The target is the UPF0125 protein DCG72_07230 from Gammaproteobacteria.

Target sequence: MADLSAEVCFASPQSQALMPITVTQGTSIRTAVMASLLPSMFPDYDFSCLPCGVFGQVVDDARQVQAGDRIEVYRPLINDPKARRRNRAGR

Starting nanobody, numbered sequentially along the chain: EVQLVESGGGLVQPGGSLRLSCAASGFTFRTYLMSWVRQAPGKGLEWIGRIDVAGKTRYNPSLKSLVTISRDNSKNTLYLQMNSLRAEDTATYYCARTVLVITPDGSYSSDKFEYWGQGTTVTVSS

Here is the predicted structure of the unmutated complex.
């Protein structure tokens, strides 16, 4: 299997990271993000659910990483209707 | 071109301490994982540890109490502090630019050492 060079990036209001990663062929966008250093560098964010993009376009989690990708992880939206965990019984 | 130059090796008495340096050039140092590895005469390579872009370290468990890895991104320099040195710590010490290869199941296959320095020799002798 060939190793593919790519980058991951994320910005919070306080700090930002852009760093290289290497993945084997067949690795998905979400797998690459979760195995990168981003979750440990930004522990207040849940990288399992943040939207990701490549070249400014949102992509599916299952999209496979291609050589040269810059994987952009986007901050949460302020209007997330699932943030209200205590009211799920009334639906 | 990527260059890594180790320095600070030499002769040291048992129980002594030594700080090794690795000067990096030709790449954006602050965005890469860096490792220290050593090779005793006639032996295979032994991993000492690594430091990530945020400064978090991981060490070979058998060496953890004896070594500290740090980096200074403003000087493009990686450091290895060694304490309580023993004759068995006699080796050539290398720094390496390191890549963790992510596999489809989210695990790492192994550390990949992309570039190595020429090494600096530490001799621990009474």
């Amino acid at each position: 299997m060939a190793d593919l060079s790519a980058e991951v990036c994320f910005a919070s209001p306080q700090s930002q990271a852009l760093m290289p990663i290497t993945v084997t062929q067949g690795t998905s966008i979400r797998t690459a993000v979760m195995a990168s250093l981003l979750p440990s560098m930004f522990p207040d964010y849940d990288f399992s659910c943040l939207p990701c993009g490549v070249f400014g376009q949102v992509v599916d989690d299952a999209r496979q990483v291609q050589a040269g990708d810059r994987i952009e992880v986007y901050r949460p939206l302020i209007n997330d209707p699932k943030a209200r965990r205590r009211n799920r019984a009334g639906r | 071109e990527v260059q890594l130059v180790e320095s600070g090796g030499g002769l040291v008495q048992p129980g002594g301490s030594l700080r090794l340096s690795c000067a990096a050039s030709g790449f954006t140092f602050r965005t890469y994982l860096m490792s220290w590895v050593r090779q005793a005469p006639g032996k295979g390579l032994e991993w000492i540890g690594r430091i990530d872009v945020a400064g978090k370290t991981r060490y070979n468990p058998s060496l953890k109490s004896l070594v500290t890895i740090s980096r200074d991104n403003s000087k493009n320099t990686l450091y290895l502090q060694m304490n309580s040195l023993r004759a068995e710590d006699t080796a050539t010490y290398y720094c390496a630019r390191t890549v963790l290869v992510i596999t489809p199941d989210g695990s790492y296959s192994s550390d990949k050492f992309e570039y190595w320095g020429q090494g600096t020799t530490v001799t621990v002798s009474s």

All structures and binding effects here are computed rather than measured, so read each as a prediction.

## Trial 1: Y108→N

Q: Binder Y108, in CDR3, hydrogen-bonds to the backbone of target A35. How is predicted binding affected by Y108→N?

A: Positively, and this variant becomes the baseline, the design to beat. N108 makes no lasting target contact, and binder K112 loses its salt bridge to target D3, so the contacts do not explain the gain.

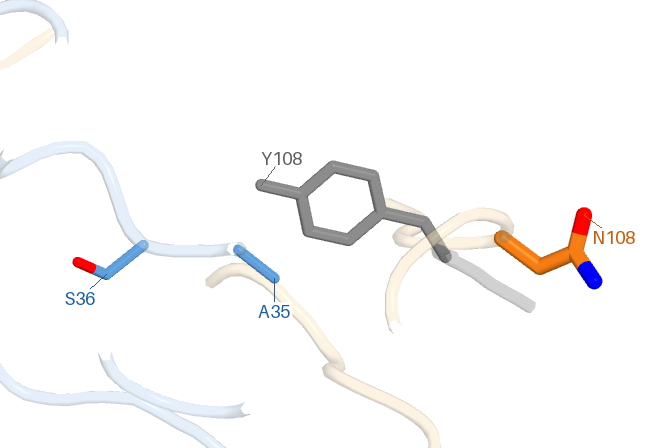
Y108→N beside target A35 and S36, with the old side chain gray, the new one orange and target residues blue. Dashes in these pictures mark polar contacts in a single prediction; the description keeps to bonds found in a majority of the models.

## Trial 2: T103→I

Q: Binder T103, in CDR3, grazes target T24, T27 and T31. Does T103→I strengthen or weaken the modelled complex?

A: It does neither, so the baseline stays. Isoleucine grazes the same residues, probably too lightly for its hydrophobicity to matter. Binder I102 loses a backbone hydrogen bond to target T27 at no apparent cost.

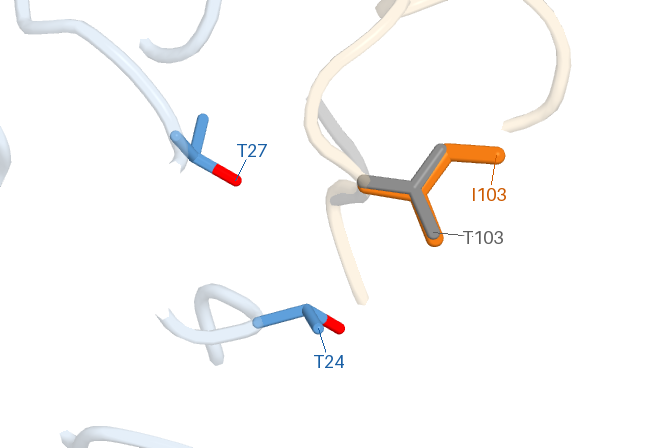
T103→I with target T24 and T27.

## Trial 3: V99→Y

Q: Binder V99, in CDR3, brushes target P20 and T22. How does the V99→Y variant compare with the baseline in predicted affinity?

A: It falls far short and is dropped. The variant cannot be placed reliably on the target, perhaps because an aromatic ring needs more room than this position offers.

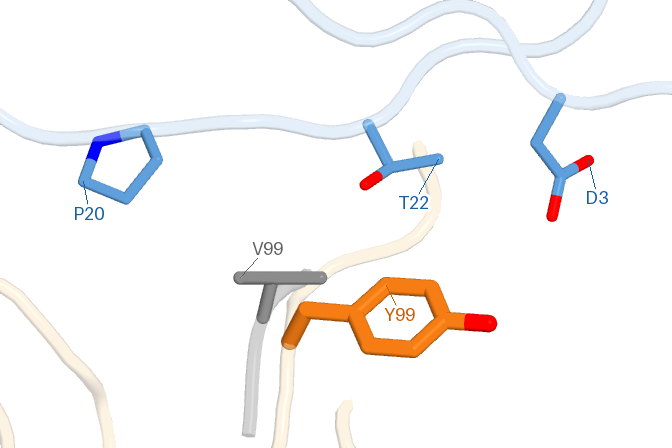
V99→Y with target D3, P20 and T22.

## Trial 4: E114→R

Q: Binder E114, in CDR3, has no persistent contact with the target. Does E114→R damage predicted binding?

A: It does, so E114 stays. Arginine also finds no stable partner, and binder I102 loses its backbone hydrogen bond to target T27. That loss is harmless in trial 2, so the charge reversal may act in a way the contacts do not reveal.

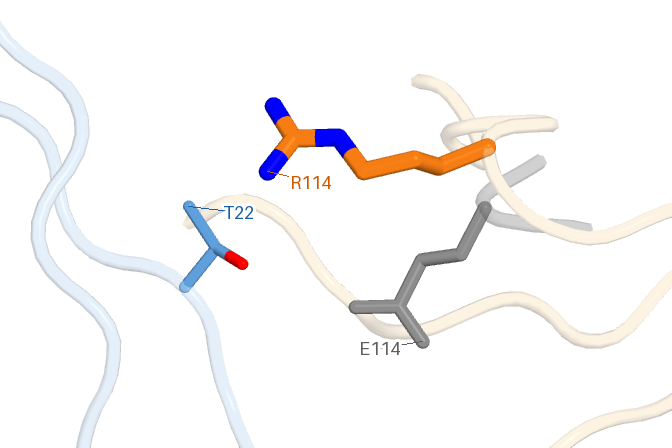
E114→R with target T22.

## Trial 5: G106→Y

Q: Binder G106, in CDR3, lightly touches target helix residues T31 and A35. How is computed binding affected by G106→Y?

A: Very negatively, and glycine is kept. Tyrosine packs against both residues, but added contact need not mean a better fit. The loop may depend on glycine's small size or backbone freedom.

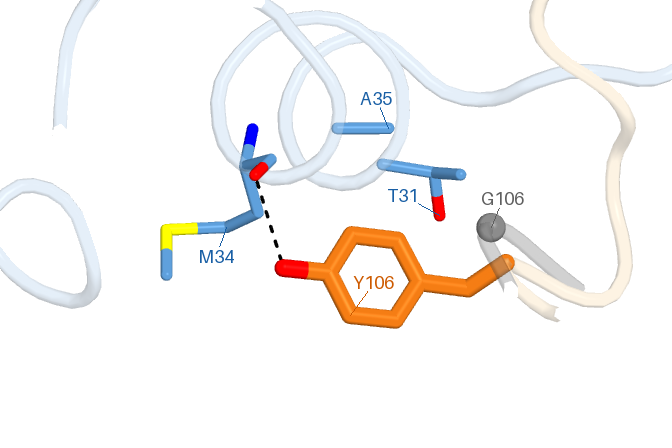
G106→Y with target T31, M34 and A35.

## Trial 6: V101→R + I102→H

Q: In the binder's CDR3, V101 rests on target T22. Binder I102 packs against target I21, A32, A35 and S36, while its backbone hydrogen-bonds to T22, T24 and T27. Does V101→R + I102→H strengthen or weaken the modelled complex?

A: It weakens it greatly, and neither substitution is kept. No dependable bound arrangement emerges. Polar histidine may suit isoleucine's largely nonpolar site poorly, but this trial cannot separate the substitutions.

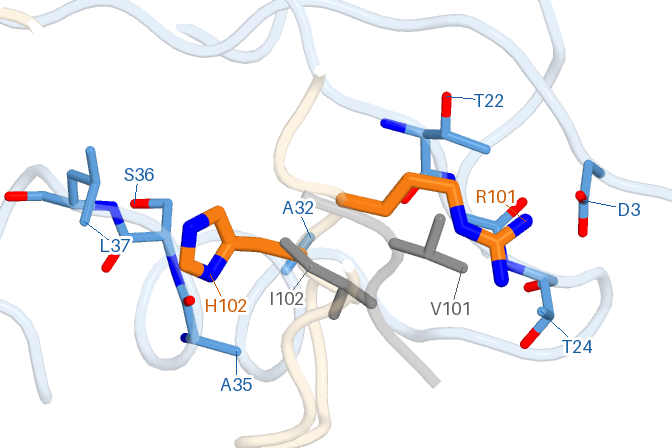
V101→R + I102→H laid onto the earlier design's pose, with target residues including D3, T22, A32 and A35.

## Trial 7: S109→M

Q: Binder S109, in CDR3, just reaches target A35. How does the expected affinity of S109→M compare with the baseline's?

A: It falls short, so serine stays. Methionine packs against A35, and the salt bridge from binder K112 to target D3 returns. These gains leave the decline unexplained.

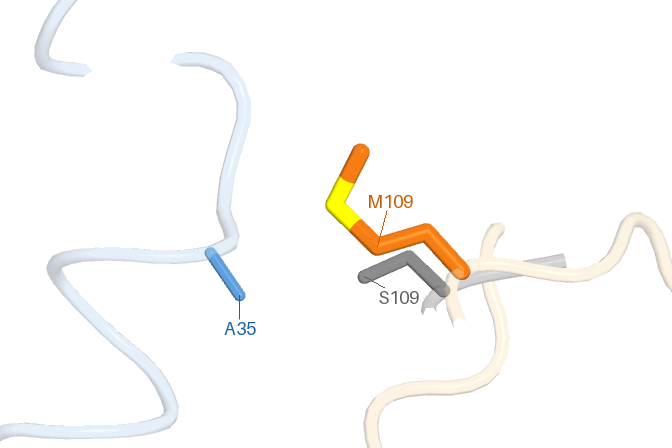
S109→M with target A35.

## Trial 8: K56→R + V101→Q

Q: Binder K56, in CDR2, has no lasting target contact, while binder V101 rests on target T22. Does K56→R + V101→Q damage predicted binding?

A: It doesn't; predicted binding improves, and both substitutions enter the baseline. R56 lies against target S40 and hydrogen-bonds to its side chain and backbone. Q101 trades the T22 packing for a hydrogen bond to target D3. Binder K112 regains its salt bridge to D3 and packs against T22, while binder I102 loses its backbone bond to target T27. The new polar contacts plausibly help, though neither substitution can be credited alone.

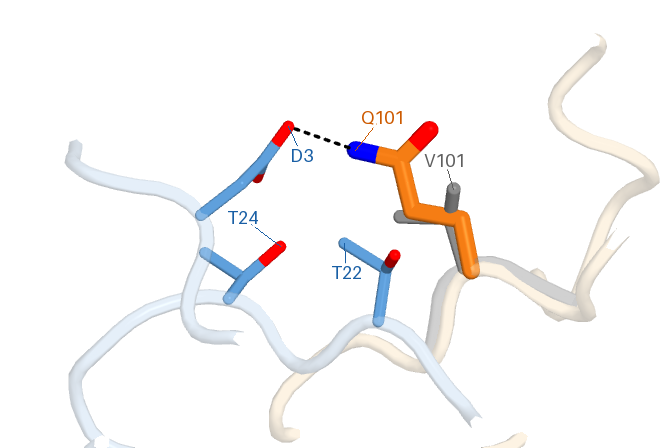
V101→Q with target D3, T22 and T24.

## Trial 9: T103→P

Q: Binder T103 still skims target T24, T27 and T31. How is predicted binding affected by T103→P?

A: Very negatively, and the baseline stands. The variant's position on the target is uncertain. Since isoleucine is tolerated here, the likely problem is proline's constrained backbone and missing amide hydrogen, right beside the backbone bonds of binder I102.

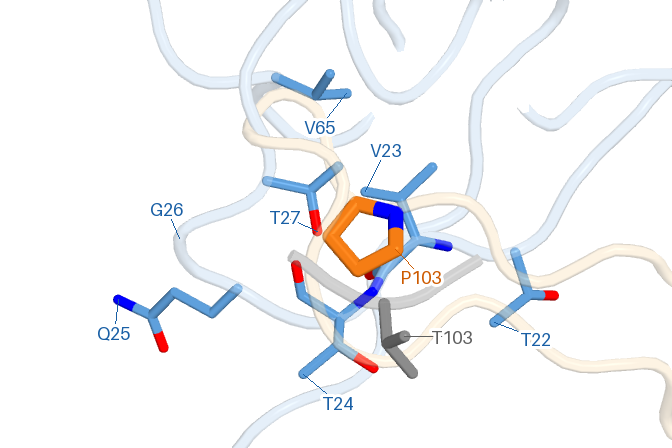
T103→P laid onto the earlier design's pose, with target T22 through T27 and V65.

## Trial 10: S109→H

Q: Binder S109 makes only glancing contact with target A35. Does S109→H strengthen or weaken the computed complex?

A: It weakens it and is set aside. Histidine touches A35 just as lightly, so the contacts offer no explanation. Taken with methionine, the result suggests that this loop position prefers a small residue.

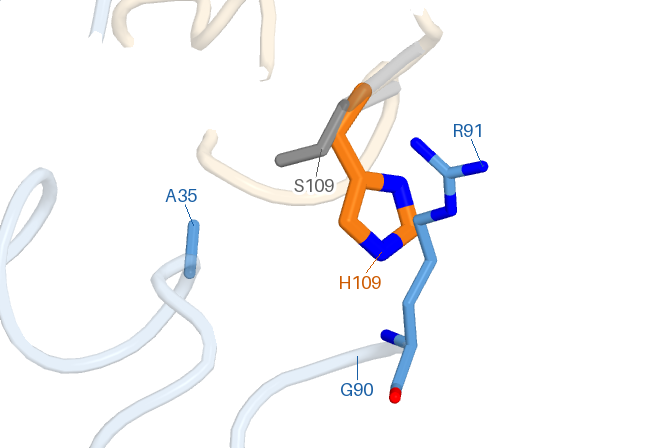
S109→H with target A35, G90 and R91.

## Trial 11: Y32→M

Q: Binder Y32, in CDR1, lies against target strand residue P20. How does Y32→M compare with the baseline in predicted affinity?

A: It falls far below, so tyrosine stays. Methionine still meets P20, but binder K112 loses its packing against target T22. Aromatic rings stack well on proline, and a flexible chain is probably a poor replacement for that flat face.

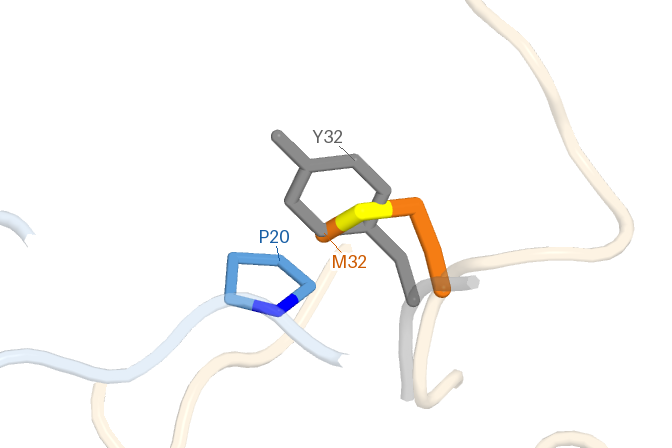
Y32→M with target P20.

## Trial 12: V99→W

Q: In the current baseline, binder V99 packs against target P20 and I21. Does V99→W damage modelled binding?

A: It does, severely, and valine remains. Tryptophan keeps those contacts and adds target T22, which binder K112 no longer packs against. Binder N108 gains a hydrogen bond to the backbone of target A35. As with tyrosine, a large ring probably crowds this part of the interface.

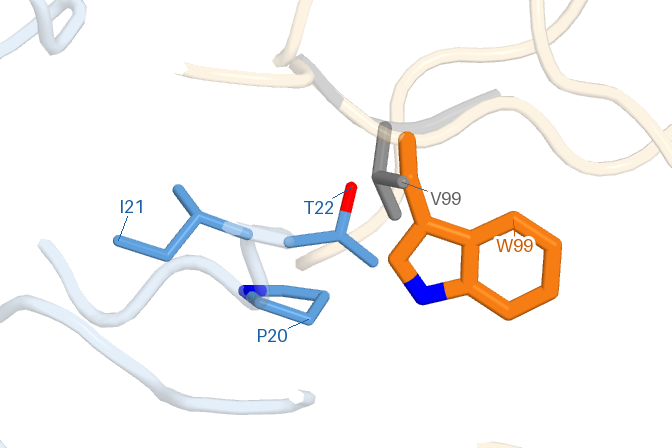
V99→W with target P20, I21 and T22.

## Trial 13: T31→I

Q: The binder's own T31, in CDR1, brushes target L18, M19 and P20. How is expected binding affected by T31→I?

A: Positively, and I31 joins the baseline. Isoleucine settles against P20, alongside binder Y32 and V99. A larger, nonpolar side chain likely suits this hydrophobic stretch of strand better than threonine does.

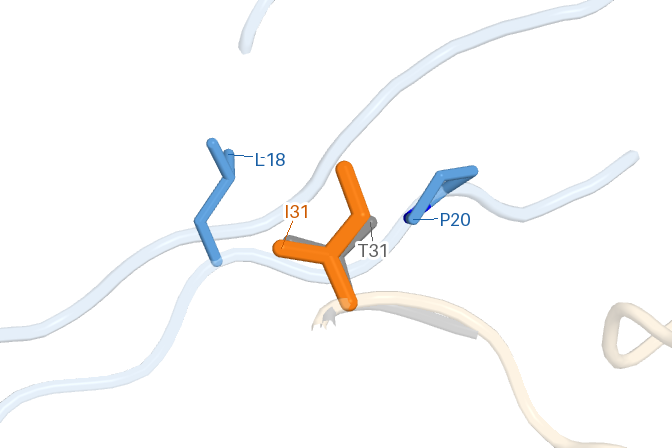
Binder T31→I with target L18 and P20.

## Trial 14: V53→F

Q: Binder V53, in CDR2, sits against target M19 and M41. Does V53→F strengthen or weaken the predicted complex?

A: It weakens it, so valine stays. Phenylalanine keeps both methionine contacts and binder R56 now reaches M41, but binder D52 loses its packing against target L37. The rigid ring may nudge CDR2 into a poorer fit.

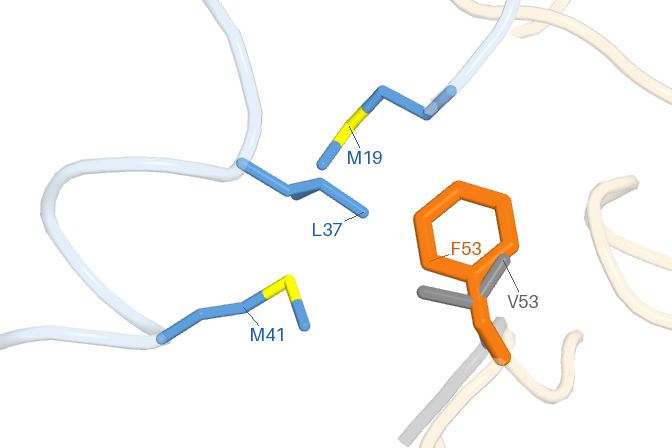
V53→F with target M19, L37 and M41.

## Trial 15: I102→Q

Q: Binder I102 nestles among target I21, A32, A35 and S36 and pairs backbone to backbone with T22 and T24. How does I102→Q compare with the baseline in computed affinity?

A: It falls far short and is discarded. Modelling gives no trustworthy placement. A polar amide is probably costly to bury in this mostly nonpolar site between strand and helix.

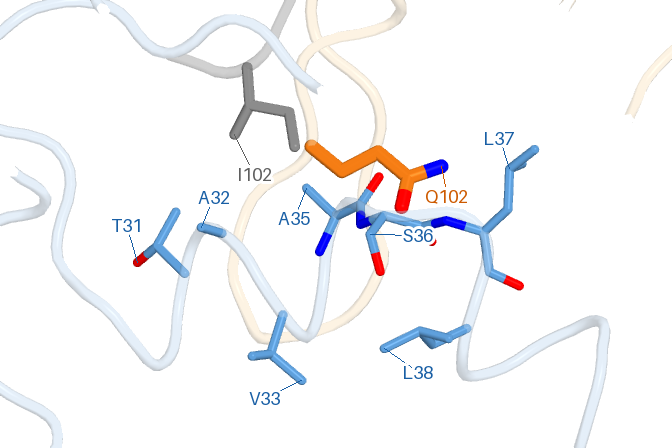
I102→Q laid onto the earlier design's pose, with target residues including A32, A35 and S36.

## Trial 16: I102→V

Q: Binder I102 again starts with its packing against target I21, A32, A35 and S36 and its backbone bonds to T22 and T24. Does I102→V damage predicted binding?

A: It does, heavily, and isoleucine is retained. Valine preserves the backbone bonds but packs only against target T31 and A35, and binder V99 loses its packing against I21. Though just one carbon smaller, valine apparently underfills the site.

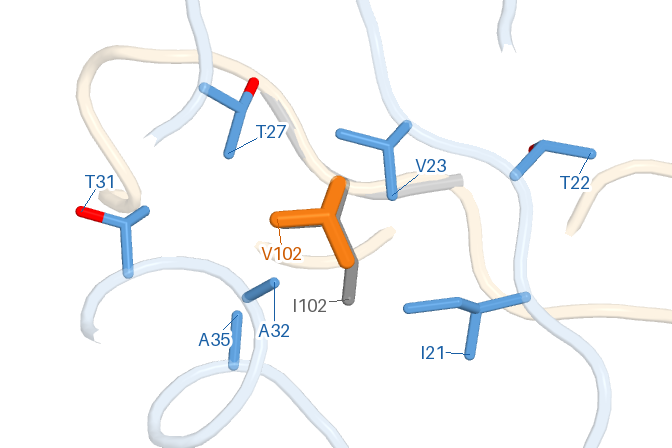
I102→V with target residues including I21, T22, T31, A32 and A35.

## Trial 17: G106→H

Q: Binder G106 grazes target T31 and A35. How is modelled binding affected by G106→H?

A: Negatively, so the baseline is unchanged. Histidine makes the same faint contacts. Binder L100 gains a backbone hydrogen bond to target T22, while binder I102 loses its packing against target S36. As with tyrosine, replacing glycine may distort the loop.

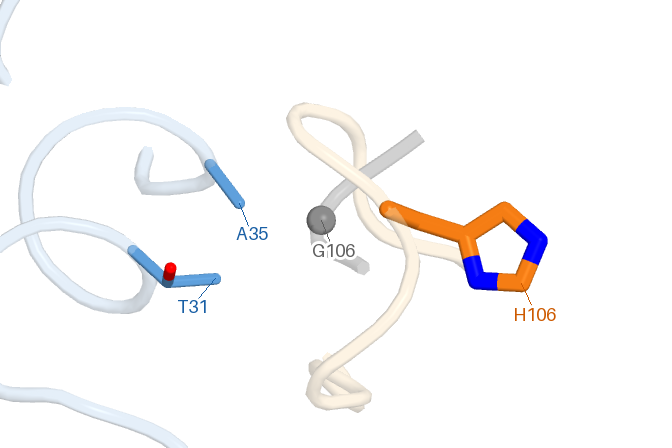
G106→H with target T31 and A35.

## Trial 18: Y32→I + S109→F

Q: Binder Y32 rests on target P20, and binder S109 now hydrogen-bonds to the backbone of target A35. Does Y32→I + S109→F strengthen or weaken the computed complex?

A: It weakens it greatly, and both substitutions are dropped. No reliable binding geometry is found. Losing the ring at 32 and adding bulk at 109 both echo earlier setbacks, so either or both could be responsible.

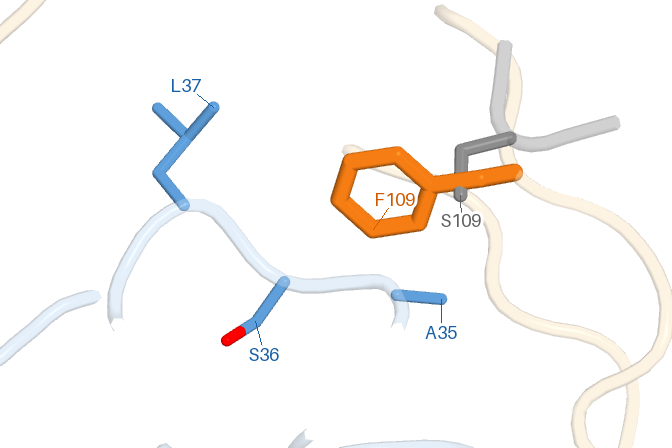
S109→F laid onto the earlier design's pose, with target A35, S36 and L37.

## Trial 19: V53→L

Q: Binder V53 packs against target M19 and M41. How does V53→L compare with the baseline in predicted affinity?

A: It matches the baseline closely, and valine stays. Leucine contacts the same methionines, suggesting that this patch accepts a somewhat larger aliphatic side chain more readily than phenylalanine's ring.

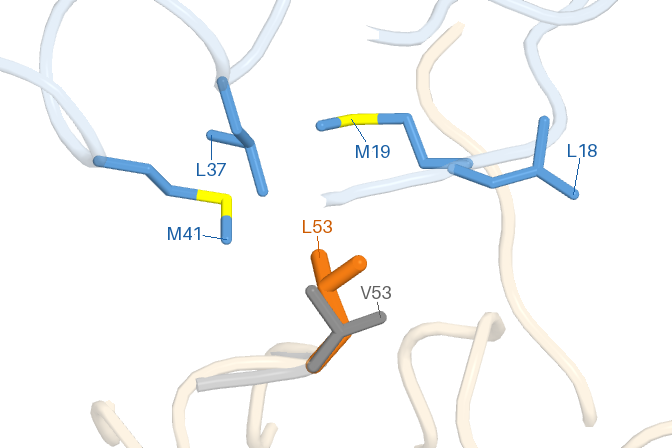
V53→L with target L18, M19, L37 and M41.

## The best design

The best design carries T31→I + K56→R + V101→Q + Y108→N. It is predicted to bind far better than the starting nanobody, and its interface is modelled with confidence.

Its sequence: EVQLVESGGGLVQPGGSLRLSCAASGFTFRIYLMSWVRQAPGKGLEWIGRIDVAGRTRYNPSLKSLVTISRDNSKNTLYLQMNSLRAEDTATYYCARTVLQITPDGSNSSDKFEYWGQGTTVTVSS

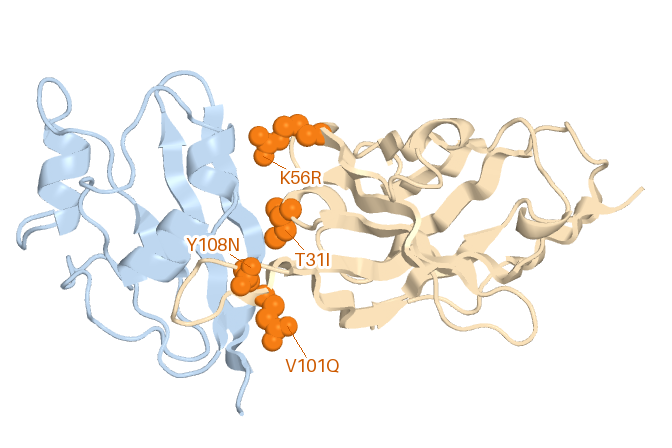
The whole final complex, with the target pale blue, the binder pale orange and side chains that differ from the start as orange spheres.

## What this target wants

The predictions favor a CDR3 that pairs with the target's strand, through backbone hydrogen bonds from binder L100 to target T22 and from binder I102 to target T22 and T24. Isoleucine at 102 also fits between strand and helix, where both smaller valine and polar glutamine fare far worse.

Around target P20, the predictions favor nonpolar isoleucine at binder position 31, aromatic tyrosine at 32 and compact valine at 99. Target M19 and M41 accept valine or leucine at binder position 53. Binder L33 and D52 against target L37, and binder P104 against target T24, G26 and T27, add packing, though no trial varies them.

For polar contacts, the models favor binder R56 and Q101, tested only together, as hydrogen-bond partners for target S40 and D3. Binder K112 forms a salt bridge with D3, and small binder S109 bonds to the backbone of target A35. Asparagine is preferred to tyrosine at binder position 108, for no evident reason.

On the binder, the predictions argue against aromatic rings at 53 and 99, bulky residues at 106 and 109, proline at 103, arginine at 114 and loss of the ring at 32. Several larger side chains add contacts yet lower predicted affinity, so fit appears to matter more than extra contact.